Interviewer: The target is a TlpA family protein disulfide reductase from Thiofilum: MIFLKHALYTLLLSLSLLSVALPSHAMTTMAGKPVKMEQLVGKGRWTAIEIWASTCSICRQTIHHLIEIDQRLPTIDVFGISIDDQAGKAEAQRFIQQHKMRFPNFLSNAAEVDAYLVKHADETFLGTPTLLLFSPQGKLVAVQPGPVTATELKDFIKTL

The starting binder is a nanobody: QVQLVESGGGLVQAGGSLRLSCAASGLISSIRAVGWFRQAPGKEREFVAAIYRGGATSYADSVKGRFTISRDNSKNTQYLQMNSLKPEDTAVYYCAASSRAFVPRPSDFAYWGQGTQVTVSS

Predicted structure:
Amino acid sequence: MIFLKHALYTLLLSLSLLSVALPSHAMTTMAGKPVKMEQLVGKGRWTAIEIWASTCSICRQTIHHLIEIDQRLPTIDVFGISIDDQAGKAEAQRFIQQHKMRFPNFLSNAAEVDAYLVKHADETFLGTPTLLLFSPQGKLVAVQPGPVTATELKDFIKTL
Amino acid sequence: QVQLVESGGGLVQAGGSLRLSCAASGLISSIRAVGWFRQAPGKEREFVAAIYRGGATSYADSVKGRFTISRDNSKNTQYLQMNSLKPEDTAVYYCAASSRAFVPRPSDFAYWGQGTQVTVSS
């Protein structure tokens, strides 16, 4: 009698765990496919990644700088990472369309971005916008809170 | 507020070496770049070397292969090792710091030391 009740309880628990086993990824494509930072960088080119949010007024005012980097610096790969999370995906997609951001953009959240920066740069995430610069080998060489112009980025790379 | 204090300057014969130090104090957690500039008599201040928070370094062409910038985070101090010195390296050397990661020009640095003289005799 006791073993049958425990077996039924353990079966229900295992079914419950299976039914709750959702894919849990901090960064995804807009279609929901998991993506890791290592898949975006280290491919023989400099990579600039801007962390932004649809609710960020400074991002709205300054995103044209990132678009200019993408258009004027053809040797640099450009990506965006929205911290709107899955709940804010529709707002992030509207922001991308409104500003004609033709480079790839991904969804994440502030906690995941912070964990990445603590691990790889020994600093906390200070807010949006933040530009990350990766070397052709995929090393994170700079973290810059605030907007970055195409001229600033070009000149910095020339000094390295 | 960030304060920078240089040391290690002096007189050295051509071909010799010096090591400059720059000790930082104050609100140093905000610093994303530390570097060295130099100013020879009658010339404009020029970039020498920088080290960035992420560990990347950059050098002026005139010093590549001879100068090495490094840092000791436990002492909040950065160093410029200067080897194979030439009379043309004679200048006042300034330590500088910035809260920006992308800083190719003197105008991008907000904090400066008082300078230390380096004189290279022929």

How does it sit?

Designer: All structures and binding changes here are computed, with none measured. Numbering is sequential along each chain; residues we name from 120 upward are the target's, and lower ones the binder's. In CDR3, Phe102 nestles among the target's Leu131, Leu133, Ala142, Gln144, Val148, Leu153 and Phe156. Arg100 forms a salt bridge with Glu152, while Arg32 in CDR1 and Arg53 in CDR2 pair with Glu123.

Interviewer: What about Ala56 to Asp with Arg100 to Gly?

Designer: Ala56, in CDR2, grazes Val141 and Leu160; Arg100 lies against Gln144 besides pairing with Glu152. Predicted affinity falls sharply, and the mutant cannot be placed reliably. Glycine cannot keep that salt bridge, a plausible cost, though the substitutions are not separated.

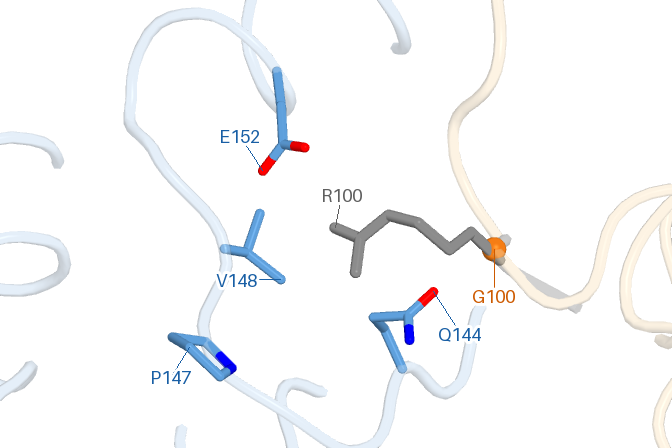
Arg100 to Gly near Gln144 and Glu152, overlaid on the starting pose, with the old side chain gray, the new orange and target residues blue. Throughout, dashed lines are the polar contacts of just the one model drawn; the text goes by what most predictions agree on, which may be fewer bonds.

Interviewer: And Ser58 to Asn with Ala101 to Met?

Designer: Ser58, in CDR2, rests against Thr159 and Leu160, and Ala101's backbone hydrogen-bonds to Gln144. The calculation disfavors the pair and leaves the pose uncertain. Both side chains grow, so either could crowd the interface.

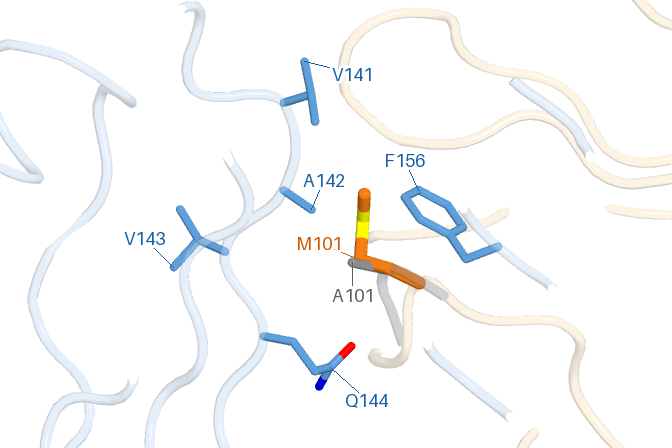
Ala101 to Met near Ala142, Gln144 and Phe156.

Interviewer: Arg32 to Ser with Gly54 to Glu?

Designer: Besides its salt bridge, Arg32 hydrogen-bonds to Val143's backbone and contacts Pro145. Gly54, in CDR2, skims Leu140 and Val141. This is predicted to destabilize the complex greatly, with no dependable pose. Losing the arginine or putting a charge beside hydrophobic residues could each be responsible.

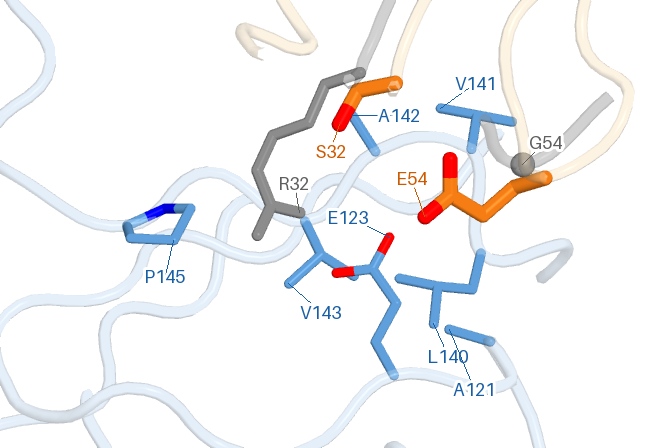
Arg32 to Ser and Gly54 to Glu near Glu123, Leu140, Val141 and Val143.

Interviewer: How about Ser58 to Gln with Phe102 to Asp?

Designer: Ser58 meets Thr159 and Leu160, and Phe102 fills the largely hydrophobic pocket. Predicted affinity falls steeply, and the binder's position is unresolved. Burying a carboxylate among leucines is probably costly, although Gln58 may contribute.

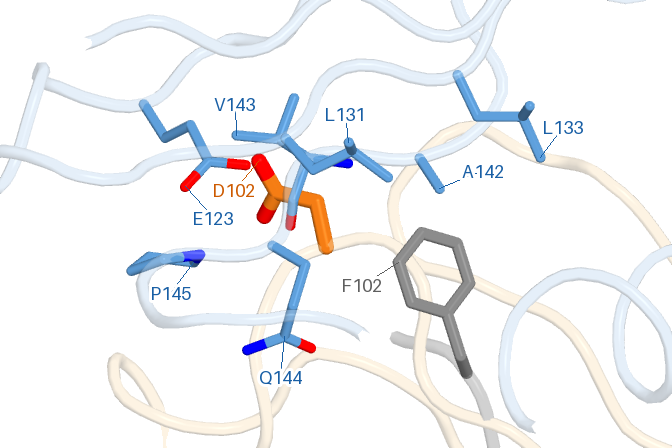
Phe102 to Asp near Leu131, Leu133 and Ala142, overlaid on the starting pose.

Interviewer: Gly54 to Leu with Thr57 to Leu?

Designer: Gly54 only brushes Leu140 and Val141, as Thr57 does Leu160. The calculation strongly favors this mutant, which becomes the current lead. Leu54 settles against Ala121, Leu140, Val141 and Ala142, while Leu57 stays peripheral. Covering that hydrophobic patch is the likely gain, though neither substitution appears alone.

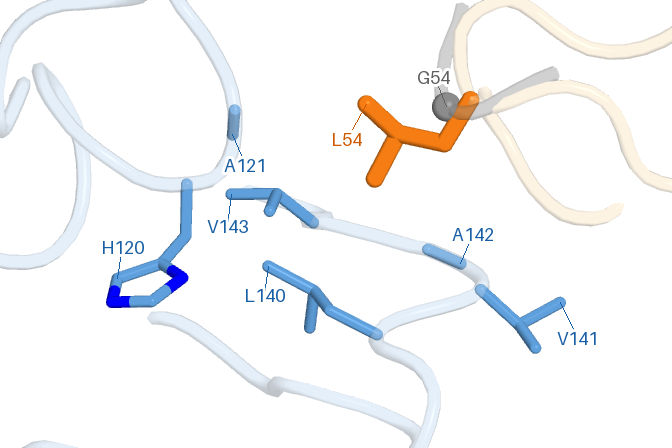
Gly54 to Leu near Ala121, Leu140, Val141 and Ala142.

Interviewer: On that lead, what does Ala56 to Val do?

Designer: Ala56 has glancing contact with Val141 and Leu160. Predicted affinity is essentially unchanged, so alanine stays. Valine meets both residues more fully, but that apparently adds little.

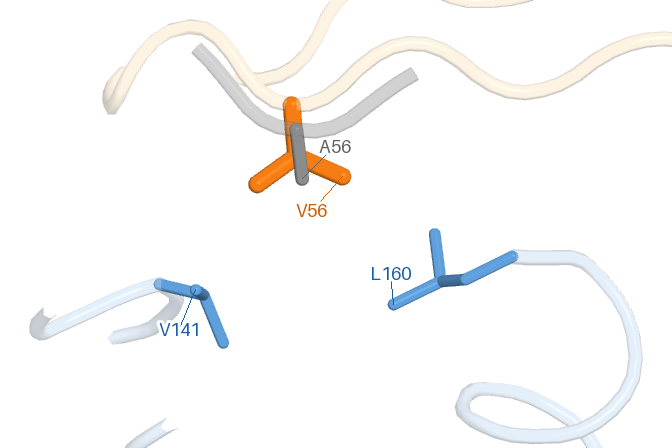
Ala56 to Val beside Val141 and Leu160.

Interviewer: Arg53 to Tyr with Ala101 to Ile?

Designer: Arg53 pairs with Glu123 and hydrogen-bonds to Asp122's backbone; Ala101 has its backbone bond to Gln144. The pair is predicted to destabilize the complex. Tyr53 hydrogen-bonds to Glu123 and Val143's backbone, and Ile101 adds contact with Ala142 and Phe156. These may not repay the lost salt bridge, or isoleucine may be too bulky.

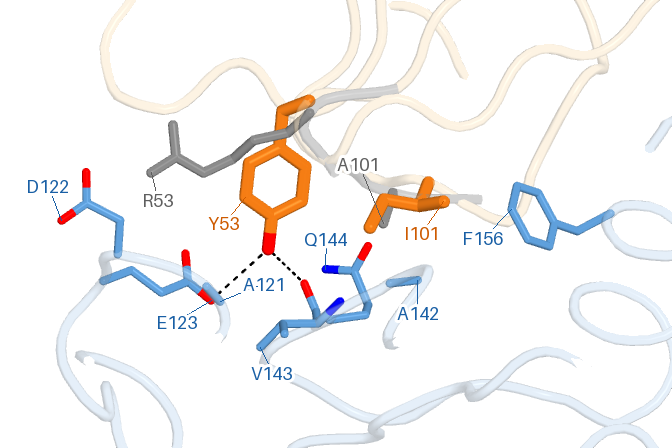
Arg53 to Tyr and Ala101 to Ile near Glu123, Val143, Gln144 and Phe156.

Interviewer: Tyr52 to Leu with Leu54 to Asn?

Designer: Tyr52, in CDR2, leans on Phe156, and Leu54 covers its hydrophobic patch. Predicted affinity falls. Leu52 reaches Ala142 and Phe156, but Asn54 retains only Val141. Arg53 also loses its bond to Asp122, and the binder's Asp108 approaches the like-charged Glu152. Uncovering the patch is a plausible part of the cost.

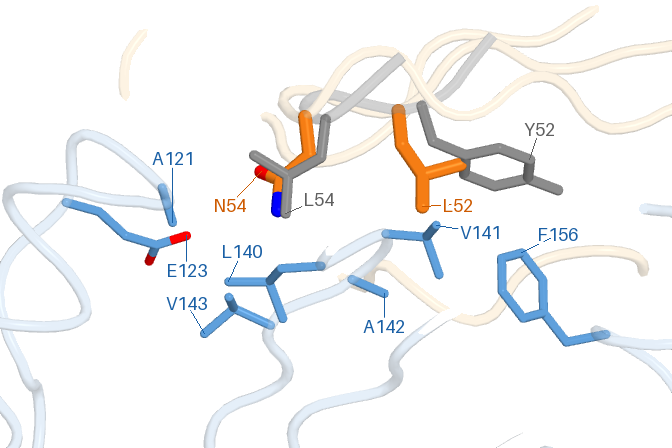
Tyr52 to Leu and Leu54 to Asn near Leu140, Val141, Ala142 and Phe156.

Interviewer: What about Ala101 to Leu alone?

Designer: Ala101 contributes its backbone bond to Gln144. The substitution is disfavored by the calculation. Leucine keeps that bond and lies against Ala142, Gln144 and Phe156, but Phe102 loses Leu131 and Ala142. Bulk here seems to unseat the neighboring ring, consistent with the methionine and isoleucine mutants.

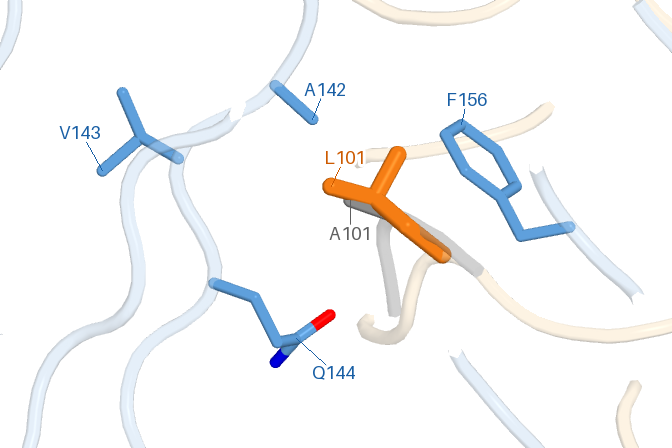
Ala101 to Leu near Ala142, Gln144 and Phe156.

Interviewer: And Arg100 to Val?

Designer: Arg100 runs along Gln144 and pairs with Glu152. The change is predicted to destabilize the complex. Valine hardly reaches Gln144 and forms no salt bridge, suggesting that arginine's length and charge matter.

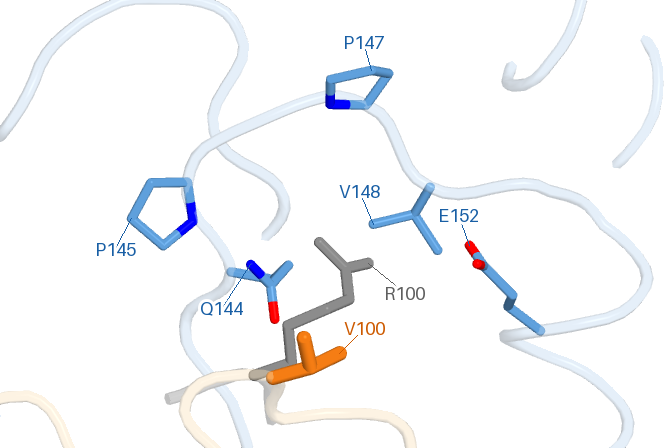
Arg100 to Val near Gln144 and Glu152.

Interviewer: Ser58 to Tyr?

Designer: Ser58 sits against Thr159, at the end of a target helix, and Leu160. Predicted affinity falls a long way. Tyrosine keeps Thr159 but loses Leu160. There is probably too little room, which would also fit the asparagine and glutamine mutants.

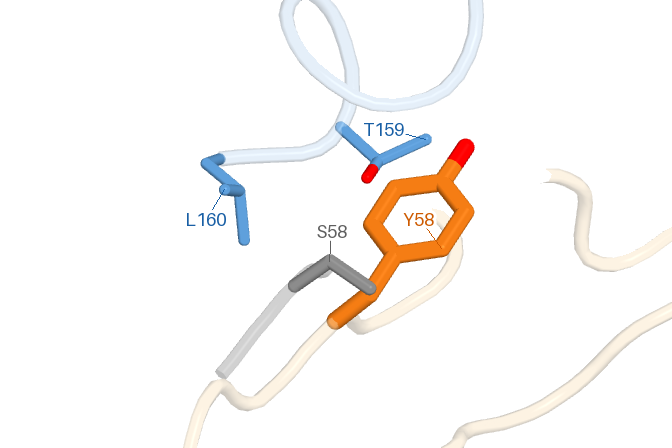
Ser58 to Tyr beside Thr159 and Leu160.

Interviewer: Leu57 to Phe?

Designer: Leu57 just brushes Leu160. The calculation is indifferent, so leucine stays. Phenylalanine makes equally little contact, suggesting this side chain lies mostly outside the interface.

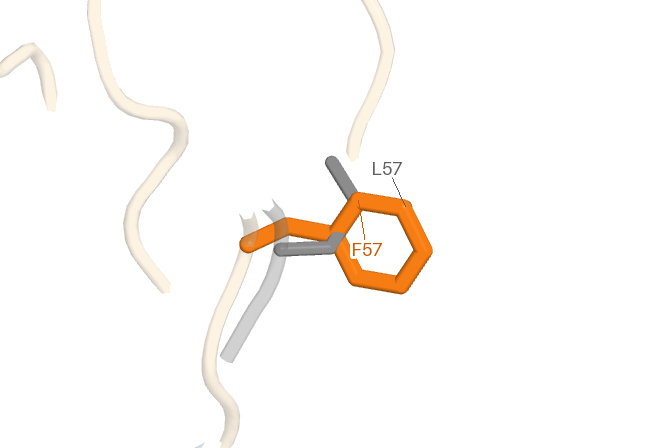
Leu57 to Phe, with no target residue near enough to draw.

Interviewer: Leu57 back to Thr, with Ser58 to Pro?

Designer: Leu57 skims Leu160, while Ser58 contacts both it and Thr159. The calculation disfavors this mutant. The contacts stay much the same and offer no explanation; proline might strain the backbone.

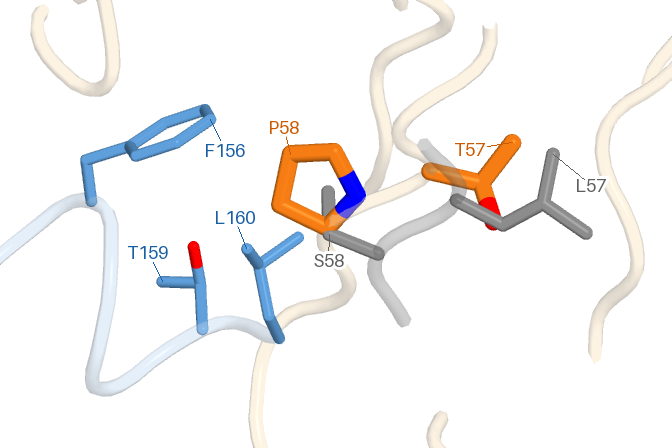
Leu57 to Thr and Ser58 to Pro near Phe156, Thr159 and Leu160.

Interviewer: Pro104 to Ser?

Designer: In the current lead, Pro104 in CDR3 only grazes Asp155 and Thr159. Predicted affinity rises, and this mutant takes the lead. Serine itself touches just as lightly, but Ser58 gains a hydrogen bond to Thr159's backbone, Arg100 gains one to Pro147's backbone, and Phe102 reaches Glu152. Removing proline's constraint may let the loop settle.

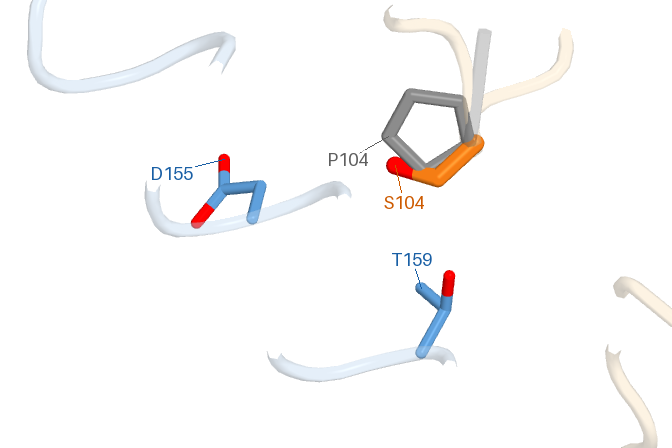
Pro104 to Ser near Asp155 and Thr159.

Interviewer: Ala56 to Asp with Ser58 to Ala?

Designer: Ala56 has slight contact with Leu160, and Ser58 now hydrogen-bonds to Thr159. The pair is predicted to stabilize the complex, and both carry forward. Asp56 forms a salt bridge with Lys139 and contacts Val141. Ala58 gives up the hydrogen bonds but fits against Thr159 and Leu160, and the framework's Phe47 reaches Thr159. Either substitution could drive the gain, and the earlier loss with Asp56 now looks more attributable to Gly100.

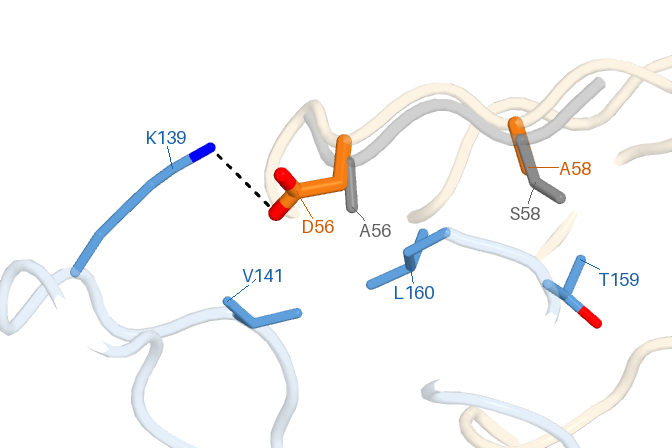
Ala56 to Asp and Ser58 to Ala near Lys139, Val141, Thr159 and Leu160.

Interviewer: Val103 to Pro?

Designer: Val103, in CDR3, scarcely meets Phe156. Predicted affinity falls, so valine stays. Proline touches just as little, while Ala101 gains contact with Gln144 and Ser104 loses contact with Thr159. A shift in loop shape may be the cause.

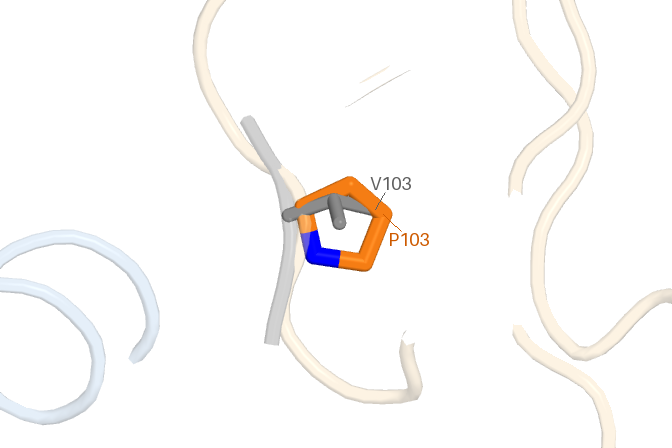
Val103 to Pro, with no target residue near enough to draw.

Interviewer: Which design comes out best overall?

Designer: The one carrying Gly54 to Leu, Ala56 to Asp, Thr57 to Leu, Ser58 to Ala and Pro104 to Ser. Its predicted affinity is far above the start's, and its interface is modelled with confidence. Its sequence is: QVQLVESGGGLVQAGGSLRLSCAASGLISSIRAVGWFRQAPGKEREFVAAIYRLGDLAYADSVKGRFTISRDNSKNTQYLQMNSLKPEDTAVYYCAASSRAFVSRPSDFAYWGQGTQVTVSS

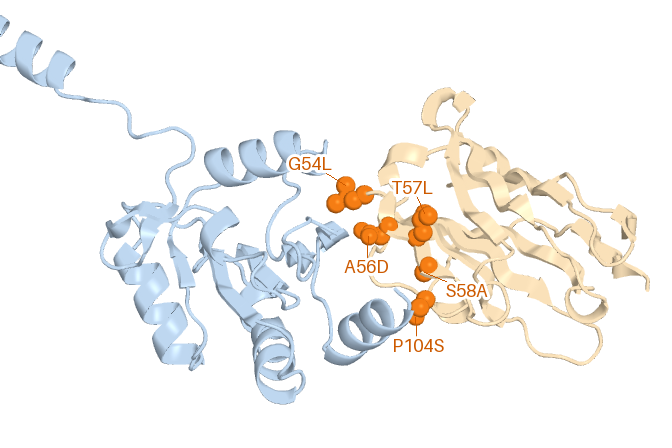
The whole final complex, with the target pale blue, the binder pale orange and side chains differing from the start as orange spheres.

Interviewer: So what does this target want from a binder?

Designer: The predictions favor hydrophobic contact flanked by complementary charges. Phe102 fills the pocket around the target's Leu131, Leu133 and Phe156, Tyr52 also meets Phe156, and Leu54 covers Ala121 and Leu140 through Ala142. Arginines at 32 and 53 face Glu123, Arg100 faces Glu152, and Asp56 faces Lys139. Several of these preferences rest on paired substitutions, so their individual weights are uncertain.

Small side chains are favored at 58 and 101, and serine over proline at 104, while 57 accepts leucine or phenylalanine. The predictions argue against bulk at 58 or 101, polar or charged groups at 54 or 102, removing the arginines, and proline at 103 or, less certainly, 58.